# Editing a minibinder against a flavodoxin domain

The target is a flavodoxin domain-containing protein from Sellimonas intestinalis.

Target sequence: MKIAIIYATKYGCTKKCVEILKSYLQSDVKVFSAKNSKIDVSQYDTILIGGSVYMGKIQKEITRFCKHNLKQLLKKRVGLFVCCYTPNGINGFFETLFPLELLNHAFYVTCIGGEMNYDKMNFLYRRLFQSLKKIDGFNEGFTEPKILEEEIKALAEKSLK

Starting binder: QSRQEIIDLLVDMLASFDDDDTLDDFEEMAENVAKDLNKIAEEDPRVRKFVDKIIDAMDKVAQ

A model of the two together, with the target as the first chain:
């Protein structure tokens, strides 16, 4: 079984989540950035597509990839995932994130959470985080984001079947 | 509610970094976040000062 993972690369959670997803698949897996205009989906049996949700929107690279390849994707097994760090708000609006035809076709659609990697945090984001912690009210509302490994495992299991 | 919405947005921003992100990538994300923050403050003026401090913090990182 040939599996392709298509993801947006500008947001840190997606990279780590994709590495975990790949580890559970234990198959012939290729990982592509959604920005890559030369991805040939016809070579793969299963396509897994995901990106970060930001203010109720998925990254435009993901939207463009899905629309450009829609006819071919409807002939493949498709899994859809989102990295969302505040998951209470994501349920019930996947229809706004993906083309409806693709959403209805997908064998699984899920949120896989996310995680901050403080040890490898880019210097610019580390400086921002340190500044935000000094602003009154920020720390009281801050909840550490969490990768939903059970959902990643479920996505992988359904991908293999 | 608006304050928690703002904090959740910032958590999404911070957790979405790529270790390869450049200053330009950071500035692009910060501009998009600032637009959304300003819209929240326009709809709920009680968070205007909170939003302004956050936008100032993002601007100072880019300097």
């Amino acid at each position: 079984m040939k599996i392709a993972i298509i993801y947006a690369t500008k947001y840190g959670c997606t990279k780590k989540c994709v590495e975990i997803l790949k580890s559970y698949l234990q198959s012939d897996v290729k990982v592509f950035s959604a920005k890559n205009s030369k991805i040939d989906v016809s070579q793969y049996d299963t396509i897994l597509i995901g990106g970060s949700v930001y203010m109720g929107k998925i990254q435009k690279e993901i939207t463009r990839f899905c629309k450009h390849n829609l006819k071919q994707l409807l002939k493949k097994r498709v899994g859809l995932f989102v990295c969302c760090y505040t998951p209470n708000g994501i349920n019930g609006f996947f229809e706004t994130l993906f083309p409806l035809e693709l959403l209805n076709h997908a064998f699984y659609v899920t949120c896989i959470g996310g995680e901050m990697n403080y040890d490898k945090m880019n210097f610019l984001y580390r400086r921002l985080f340190q500044s935000l912690k000094k602003i009154d009210g920020f720390n009281e509302g801050f909840t550490e984001p969490k990768i939903l490994e059970e959902e990643i495992k479920a996505l992988a299991e359904k991908s293999l079947k | 509610q608006s304050r928690q919405e703002i904090i959740d947005l910032l958590v999404d921003m911070l957790a979405s970094f790529d270790d390869d992100d450049t200053l330009d990538d950071f500035e692009e994300m910060a501009e998009n976040v600032a637009k959304d923050l300003n819209k929240i403050a326009e709809e709920d003026p009680r968070v205007r000062k909170f939003v302004d401090k956050i936008i100032d913090a993002m601007d100072k990182v880019a300097q």

All structures and outcomes here are computed predictions, and none has been measured at the bench.

## Helix 1 and its neighbours

Step 1 puts asparagine in place of Asp8 and lysine in place of Glu43. This variant is predicted to bind about as well as the starting design, which remains the baseline. Binder residue 8, on helix 1, rests against target Thr86 with or without its charge, and residue 43, on helix 2, makes no lasting contact either way.

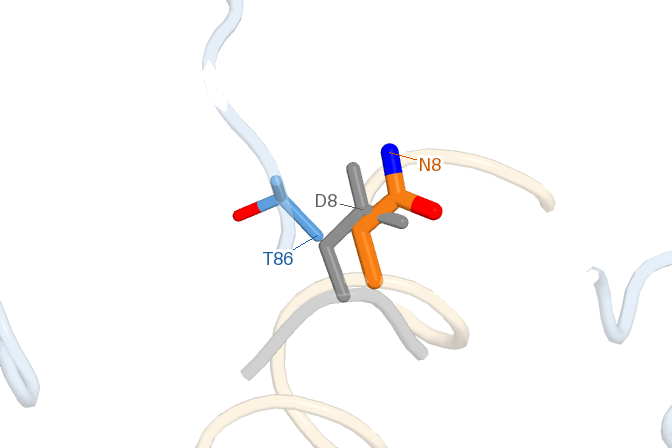
Asparagine in place of Asp8 beside target Thr86, with the old side chain gray, the new one orange and the target blue. Dashes in these pictures mark polar contacts in a single prediction; the description keeps to bonds found in a majority of the models.

Step 2 puts aspartate in place of Ser16 and alanine in place of Val61. The complex is expected to form as readily as before. Ser16 simply leans on target Tyr11, whereas aspartate hydrogen-bonds to the target's Thr9, Thr14, Ser52 and nearby loop backbone. Alanine, on helix 3, loses target Leu124. The new bonds may only repay the cost of stripping water from a carboxylate.

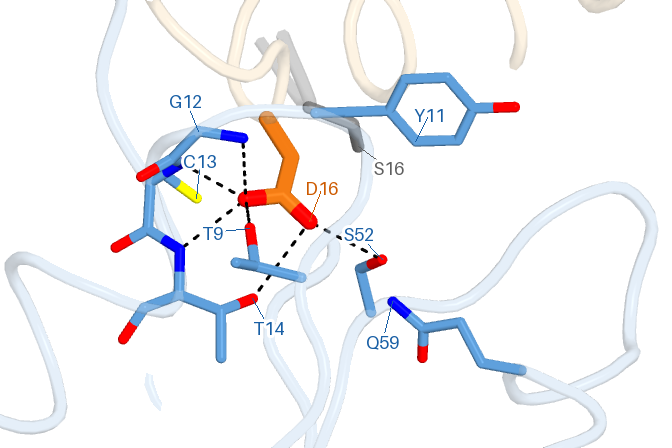
Aspartate in place of Ser16, with target Thr9, Tyr11 through Thr14, and Ser52.

Step 3, with isoleucine in place of Leu10 and tryptophan in place of Lys53, should bind less tightly than the baseline. Leu10 spans target Leu132 and Phe138, but isoleucine reaches only the latter. Tryptophan keeps target Ile135 and adds Asp136. I suspect isoleucine branches too near the backbone to fill this hydrophobic site, though either edit could be responsible.

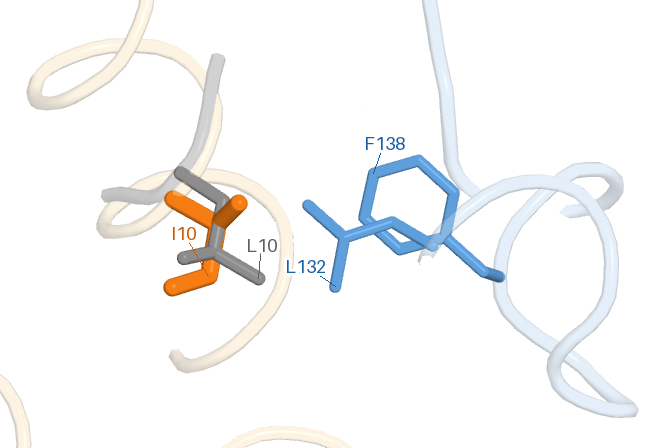
Isoleucine in place of Leu10, with target Leu132 and Phe138.

With methionine in place of Ile7 and leucine in place of Phe50, step 4 is predicted to be an inferior binder. Methionine retains target Phe138 and Gly141, but leucine gives up the ring's packing against target Ile135 and Phe138. Binder Gln4 also loses its hydrogen bond to the target's Gly141 backbone. A less well covered hydrophobic patch is a plausible cause.

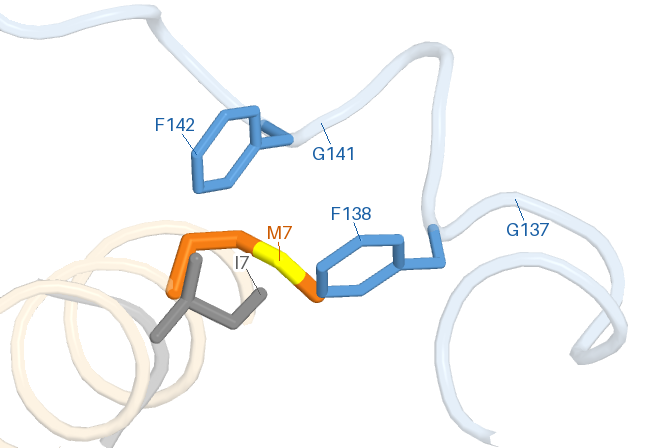
Methionine in place of Ile7, with target Gly137, Phe138, Gly141 and Phe142.

## The target loops around Tyr11 and Met55

Step 5 puts aspartate in place of Ser16 and lysine in place of Asp36. My read is probably no real difference in predicted affinity. This time the aspartate lies against target Tyr54 without the earlier hydrogen bonds, so that network looks uncertain. Lysine adds a hydrogen bond to the backbone of target Met55, and binder Asp18 forms a salt bridge with target Lys10, to no evident net benefit.

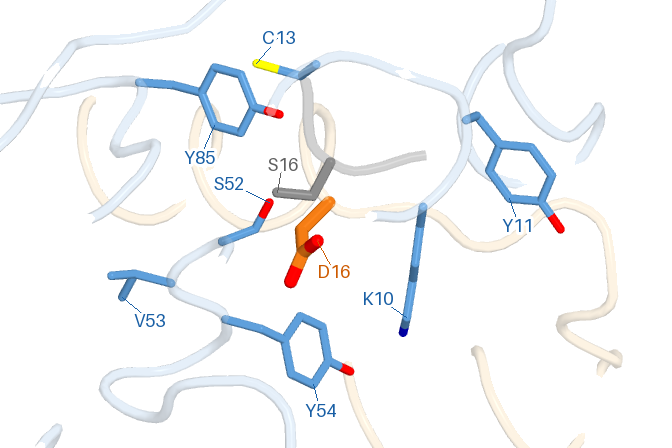
Aspartate in place of Ser16, with target Lys10, Tyr11, Ser52 and Tyr54.

Step 6 has isoleucine in place of Val11 and asparagine in place of Ser16, and modelled binding is about the same. Isoleucine's extra carbon adds target Tyr85 to the existing Phe142 and Pro145 contacts. Asn16 hydrogen-bonds to target Ser52 and, backbone to backbone, to Tyr11 and Gly12. The contacts don't explain why these additions bring no gain.

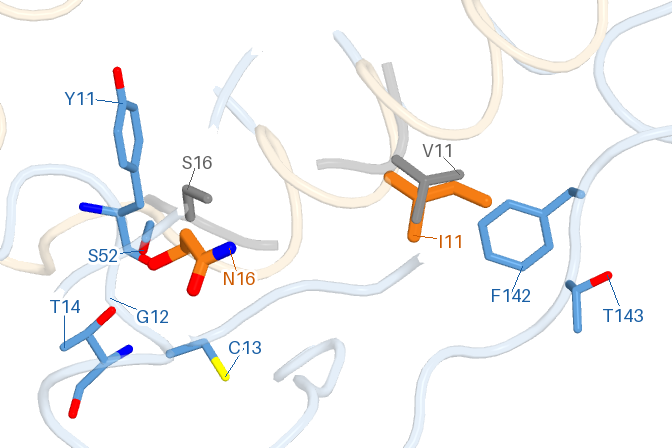
Asparagine in place of Ser16 and isoleucine in place of Val11, with target Tyr11, Gly12, Ser52 and Phe142.

If the binder takes threonine in place of Val33 and glutamate in place of Lys60, as in step 7, the complex should form just as readily. Threonine's hydroxyl turns a glancing contact with target Tyr54 into a hydrogen bond. Binder residue 60 only grazes target Arg127 with either charge, probably too loosely for the reversal to matter.

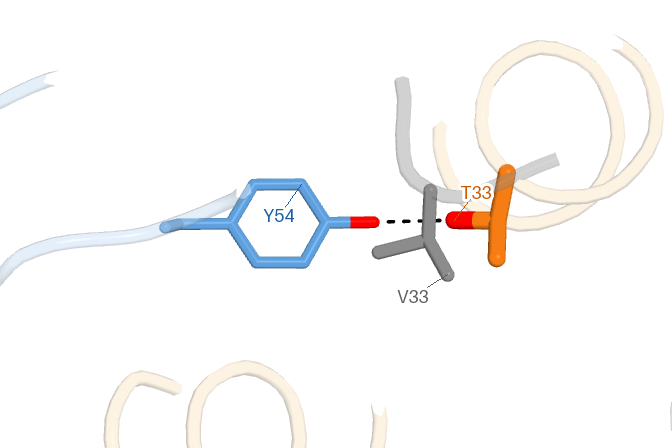
Threonine in place of Val33, beside target Tyr54.

Step 8 combines asparagine in place of Ser16, valine in place of Ile40 and glutamate in place of Lys60. It is expected to bind as well as the baseline. Asn16 repeats its hydrogen bonds, residue 40 stays off the interface and Glu60 remains peripheral, while binder Leu14 slips off target Leu128. The baseline is still the starting design.

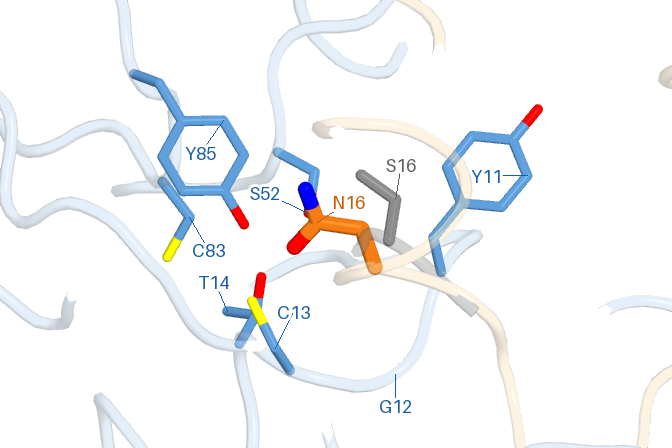
Asparagine in place of Ser16, with target Tyr11 through Thr14, Ser52 and Tyr85.

## From target Phe138 to the Tyr125 helix

With valine in place of Glu5, tyrosine in place of Ile7 and leucine in place of Ile54, step 9 is computed to be a poorer binder. Residue 5 has no stable contact before or after. Tyrosine hydrogen-bonds to the backbone of target Gly137 and Phe138, but binder Gln4 again lets go of target Gly141, and Leu54 only brushes target Leu132, where isoleucine sat firmly. Those losses may outweigh the new bonds.

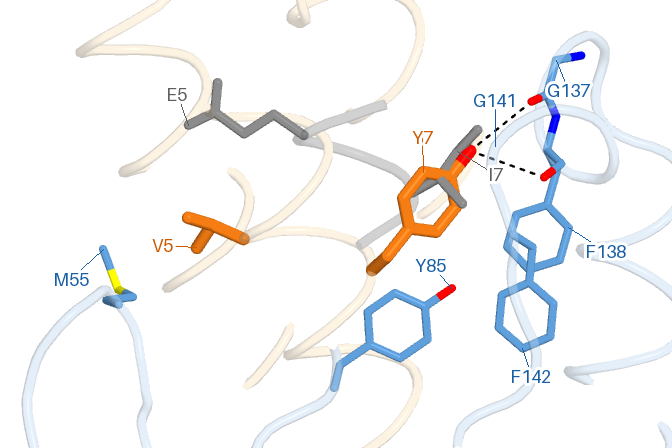
Tyrosine in place of Ile7 and valine in place of Glu5, with target Met55, Gly137, Phe138 and Gly141.

Step 10 puts alanine in place of both Phe17 and Val61, and the prediction suggests little change in affinity. In the binder's loop, residue 17 loses target Lys120 and Met121 but keeps Tyr125. Ala61 trades target Leu124 for a hydrogen bond from its backbone to target Arg127. Despite its broad contacts, the Phe17 ring appears dispensable.

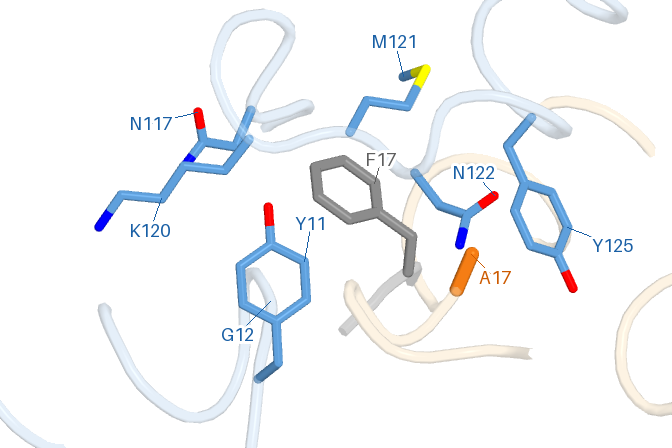
Alanine in place of Phe17, with target Lys120, Met121, Asn122 and Tyr125.

Step 11, with glutamate in place of Asp12 and glycine in place of Ala15, is predicted to bind much like the baseline. Both original residues touch and hydrogen-bond to target Tyr85. The longer glutamate bonds instead to target Thr86 and the Met55 backbone, while glycine makes only faint contacts. Gains and losses may cancel.

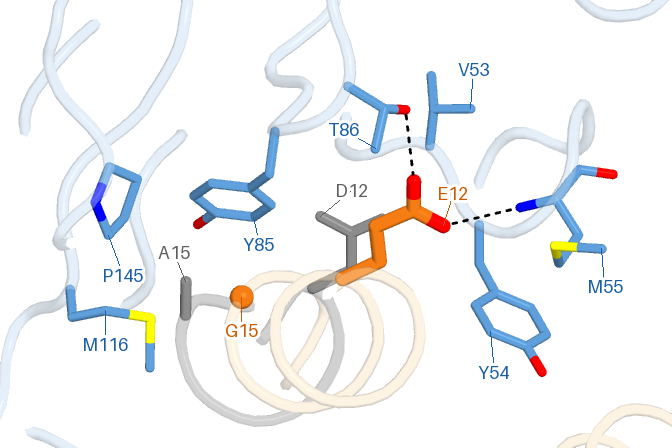
Glutamate in place of Asp12 and glycine in place of Ala15, with target Tyr54, Met55, Tyr85 and Thr86.

Step 12 puts glutamate in place of Leu23 and lysine in place of Asp36. The complex is expected to form more readily, and both edits enter the baseline. Glu23 lies against target Leu124 as leucine did, and Lys36 touches target Met55 more lightly than aspartate did. Elsewhere, binder Phe17 gains target Tyr11, and binder Met29 gains target Met55 as binder Leu9 loses it. This reshuffling doesn't clearly explain the gain, and neither edit is tested alone.

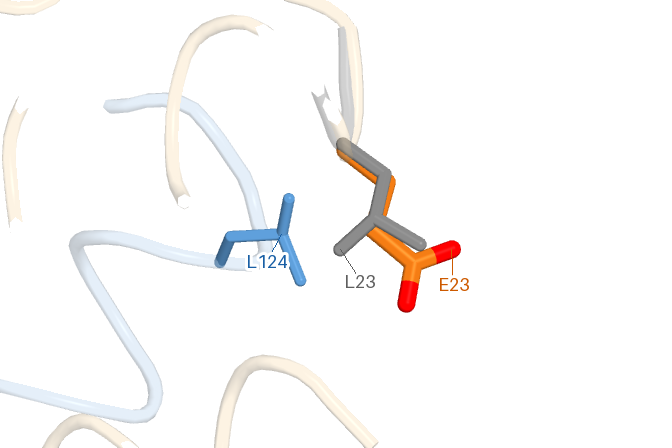
Glutamate in place of Leu23 beside target Leu124, with the old binder laid onto the new pose.

Step 13 has histidine in place of Ile7, alanine in place of Asp21 and phenylalanine in place of Met29. It is predicted to bind far less tightly than the new baseline. Histidine swaps target Phe138 for Phe142, and binder Gln4 loses its hydrogen bond. Alanine drops both packing and a hydrogen bond with target Tyr125, which binder Met13 also leaves. Phe29 adds target Tyr54, apparently too little to offset the disruption at two other aromatic sites.

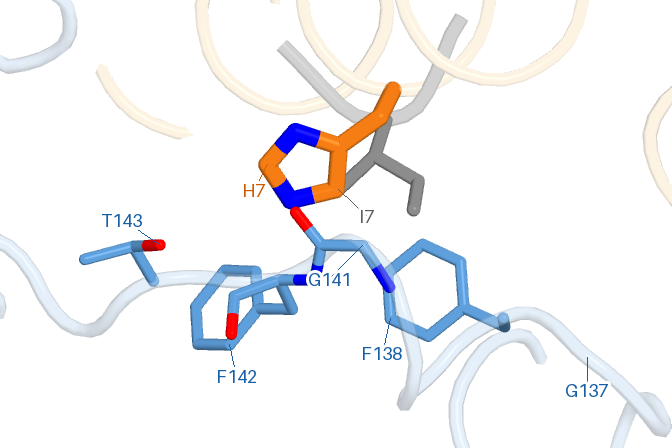
Histidine in place of Ile7, with target Phe138, Gly141 and Phe142.

## The binder's loop and helix 3

With serine in place of Phe17 and proline in place of Asp19, step 14 is modelled as a superior binder and becomes the baseline. Serine sheds much of the ring's packing but keeps target Tyr125 and hydrogen-bonds to the Asn122 backbone. Proline rests against target Tyr11, where Asp19 made a backbone hydrogen bond. Proline may also stiffen the loop in a useful shape, though the two contributions can't be separated.

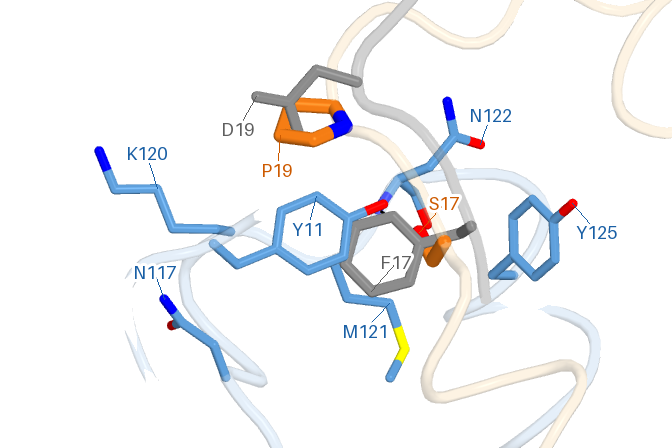
Serine in place of Phe17 and proline in place of Asp19, with target Tyr11, Lys120, Asn122 and Tyr125.

Step 15 puts glycine in place of Asp21, valine in place of Ile54 and glutamate in place of Gln63. I read a gain in predicted affinity, and all three are carried forward. Gly21 loses target Tyr125 but keeps its backbone bond to Asn122, Val54 still meets target Leu132, and the previously free residue 63 now skims target Arg127. The contacts say little here; glycine's backbone freedom or a weak charge attraction might help.

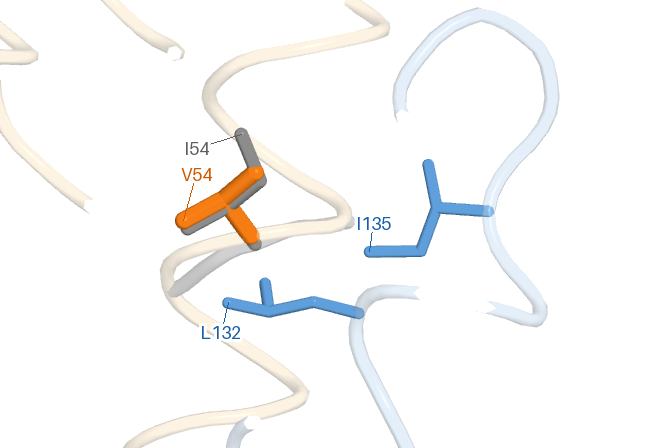
Valine in place of Ile54, with target Leu132 and Ile135.

Step 16, with glutamate in place of Ala15 and tyrosine in place of Ala57, is predicted to bind worse, so the baseline stands. Ala15 nestles among target Tyr54, Tyr85 and Met116. Glutamate loses Tyr85 while reaching target Pro145 and hydrogen-bonding to the Glu115 backbone. Tyrosine presses on target Ser131 and Ile135, which alanine hardly reached. Either a charge in largely nonpolar surroundings or the added bulk could be the cost.

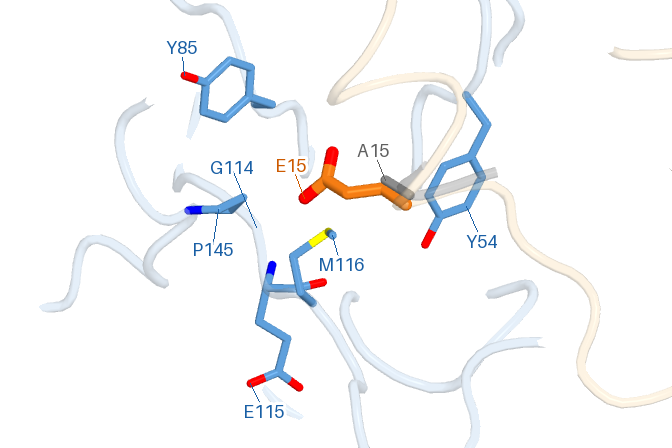
Glutamate in place of Ala15, with target Tyr54, Tyr85, Glu115, Met116 and Pro145.

## The interface as a whole

The best design comes from step 15 and carries Ser17, Pro19, Gly21, Glu23, Lys36, Val54 and Glu63. It is predicted to bind far better than the start, with a confidently modelled interface.

Final binder: QSRQEIIDLLVDMLASSDPDGTEDDFEEMAENVAKKLNKIAEEDPRVRKFVDKVIDAMDKVAE

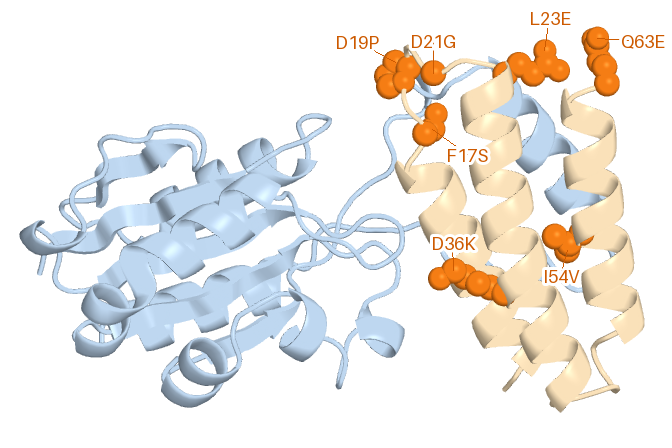
The final complex, with the target pale blue, the binder pale orange and side chains that differ from the start as orange spheres.

The predictions favor well-fitted hydrophobic side chains over target Leu132, Ile135 and Phe138: binder Ile7, Leu10, Phe50 and valine or isoleucine at 54. Every variant replacing Ile7 fares worse and loses the bond from binder Gln4 to target Gly141, though always alongside other edits. Binder Met13, Leu14, Phe26 and Met58 cover the target's Tyr125 helix, but their importance is untested.

In the binder's loop, the predictions favor serine at 17, proline at 19 and glycine at 21, set against target Tyr11, Asn122 and Tyr125, in a design that also has Glu23 and Lys36. Extra hydrogen bonds from binder positions 16 and 33 bring no evident benefit. The models argue against enlarging binder Ala15 and Ala57 together, and against giving up packing on target Leu132 or Phe138, even in exchange for new polar contacts.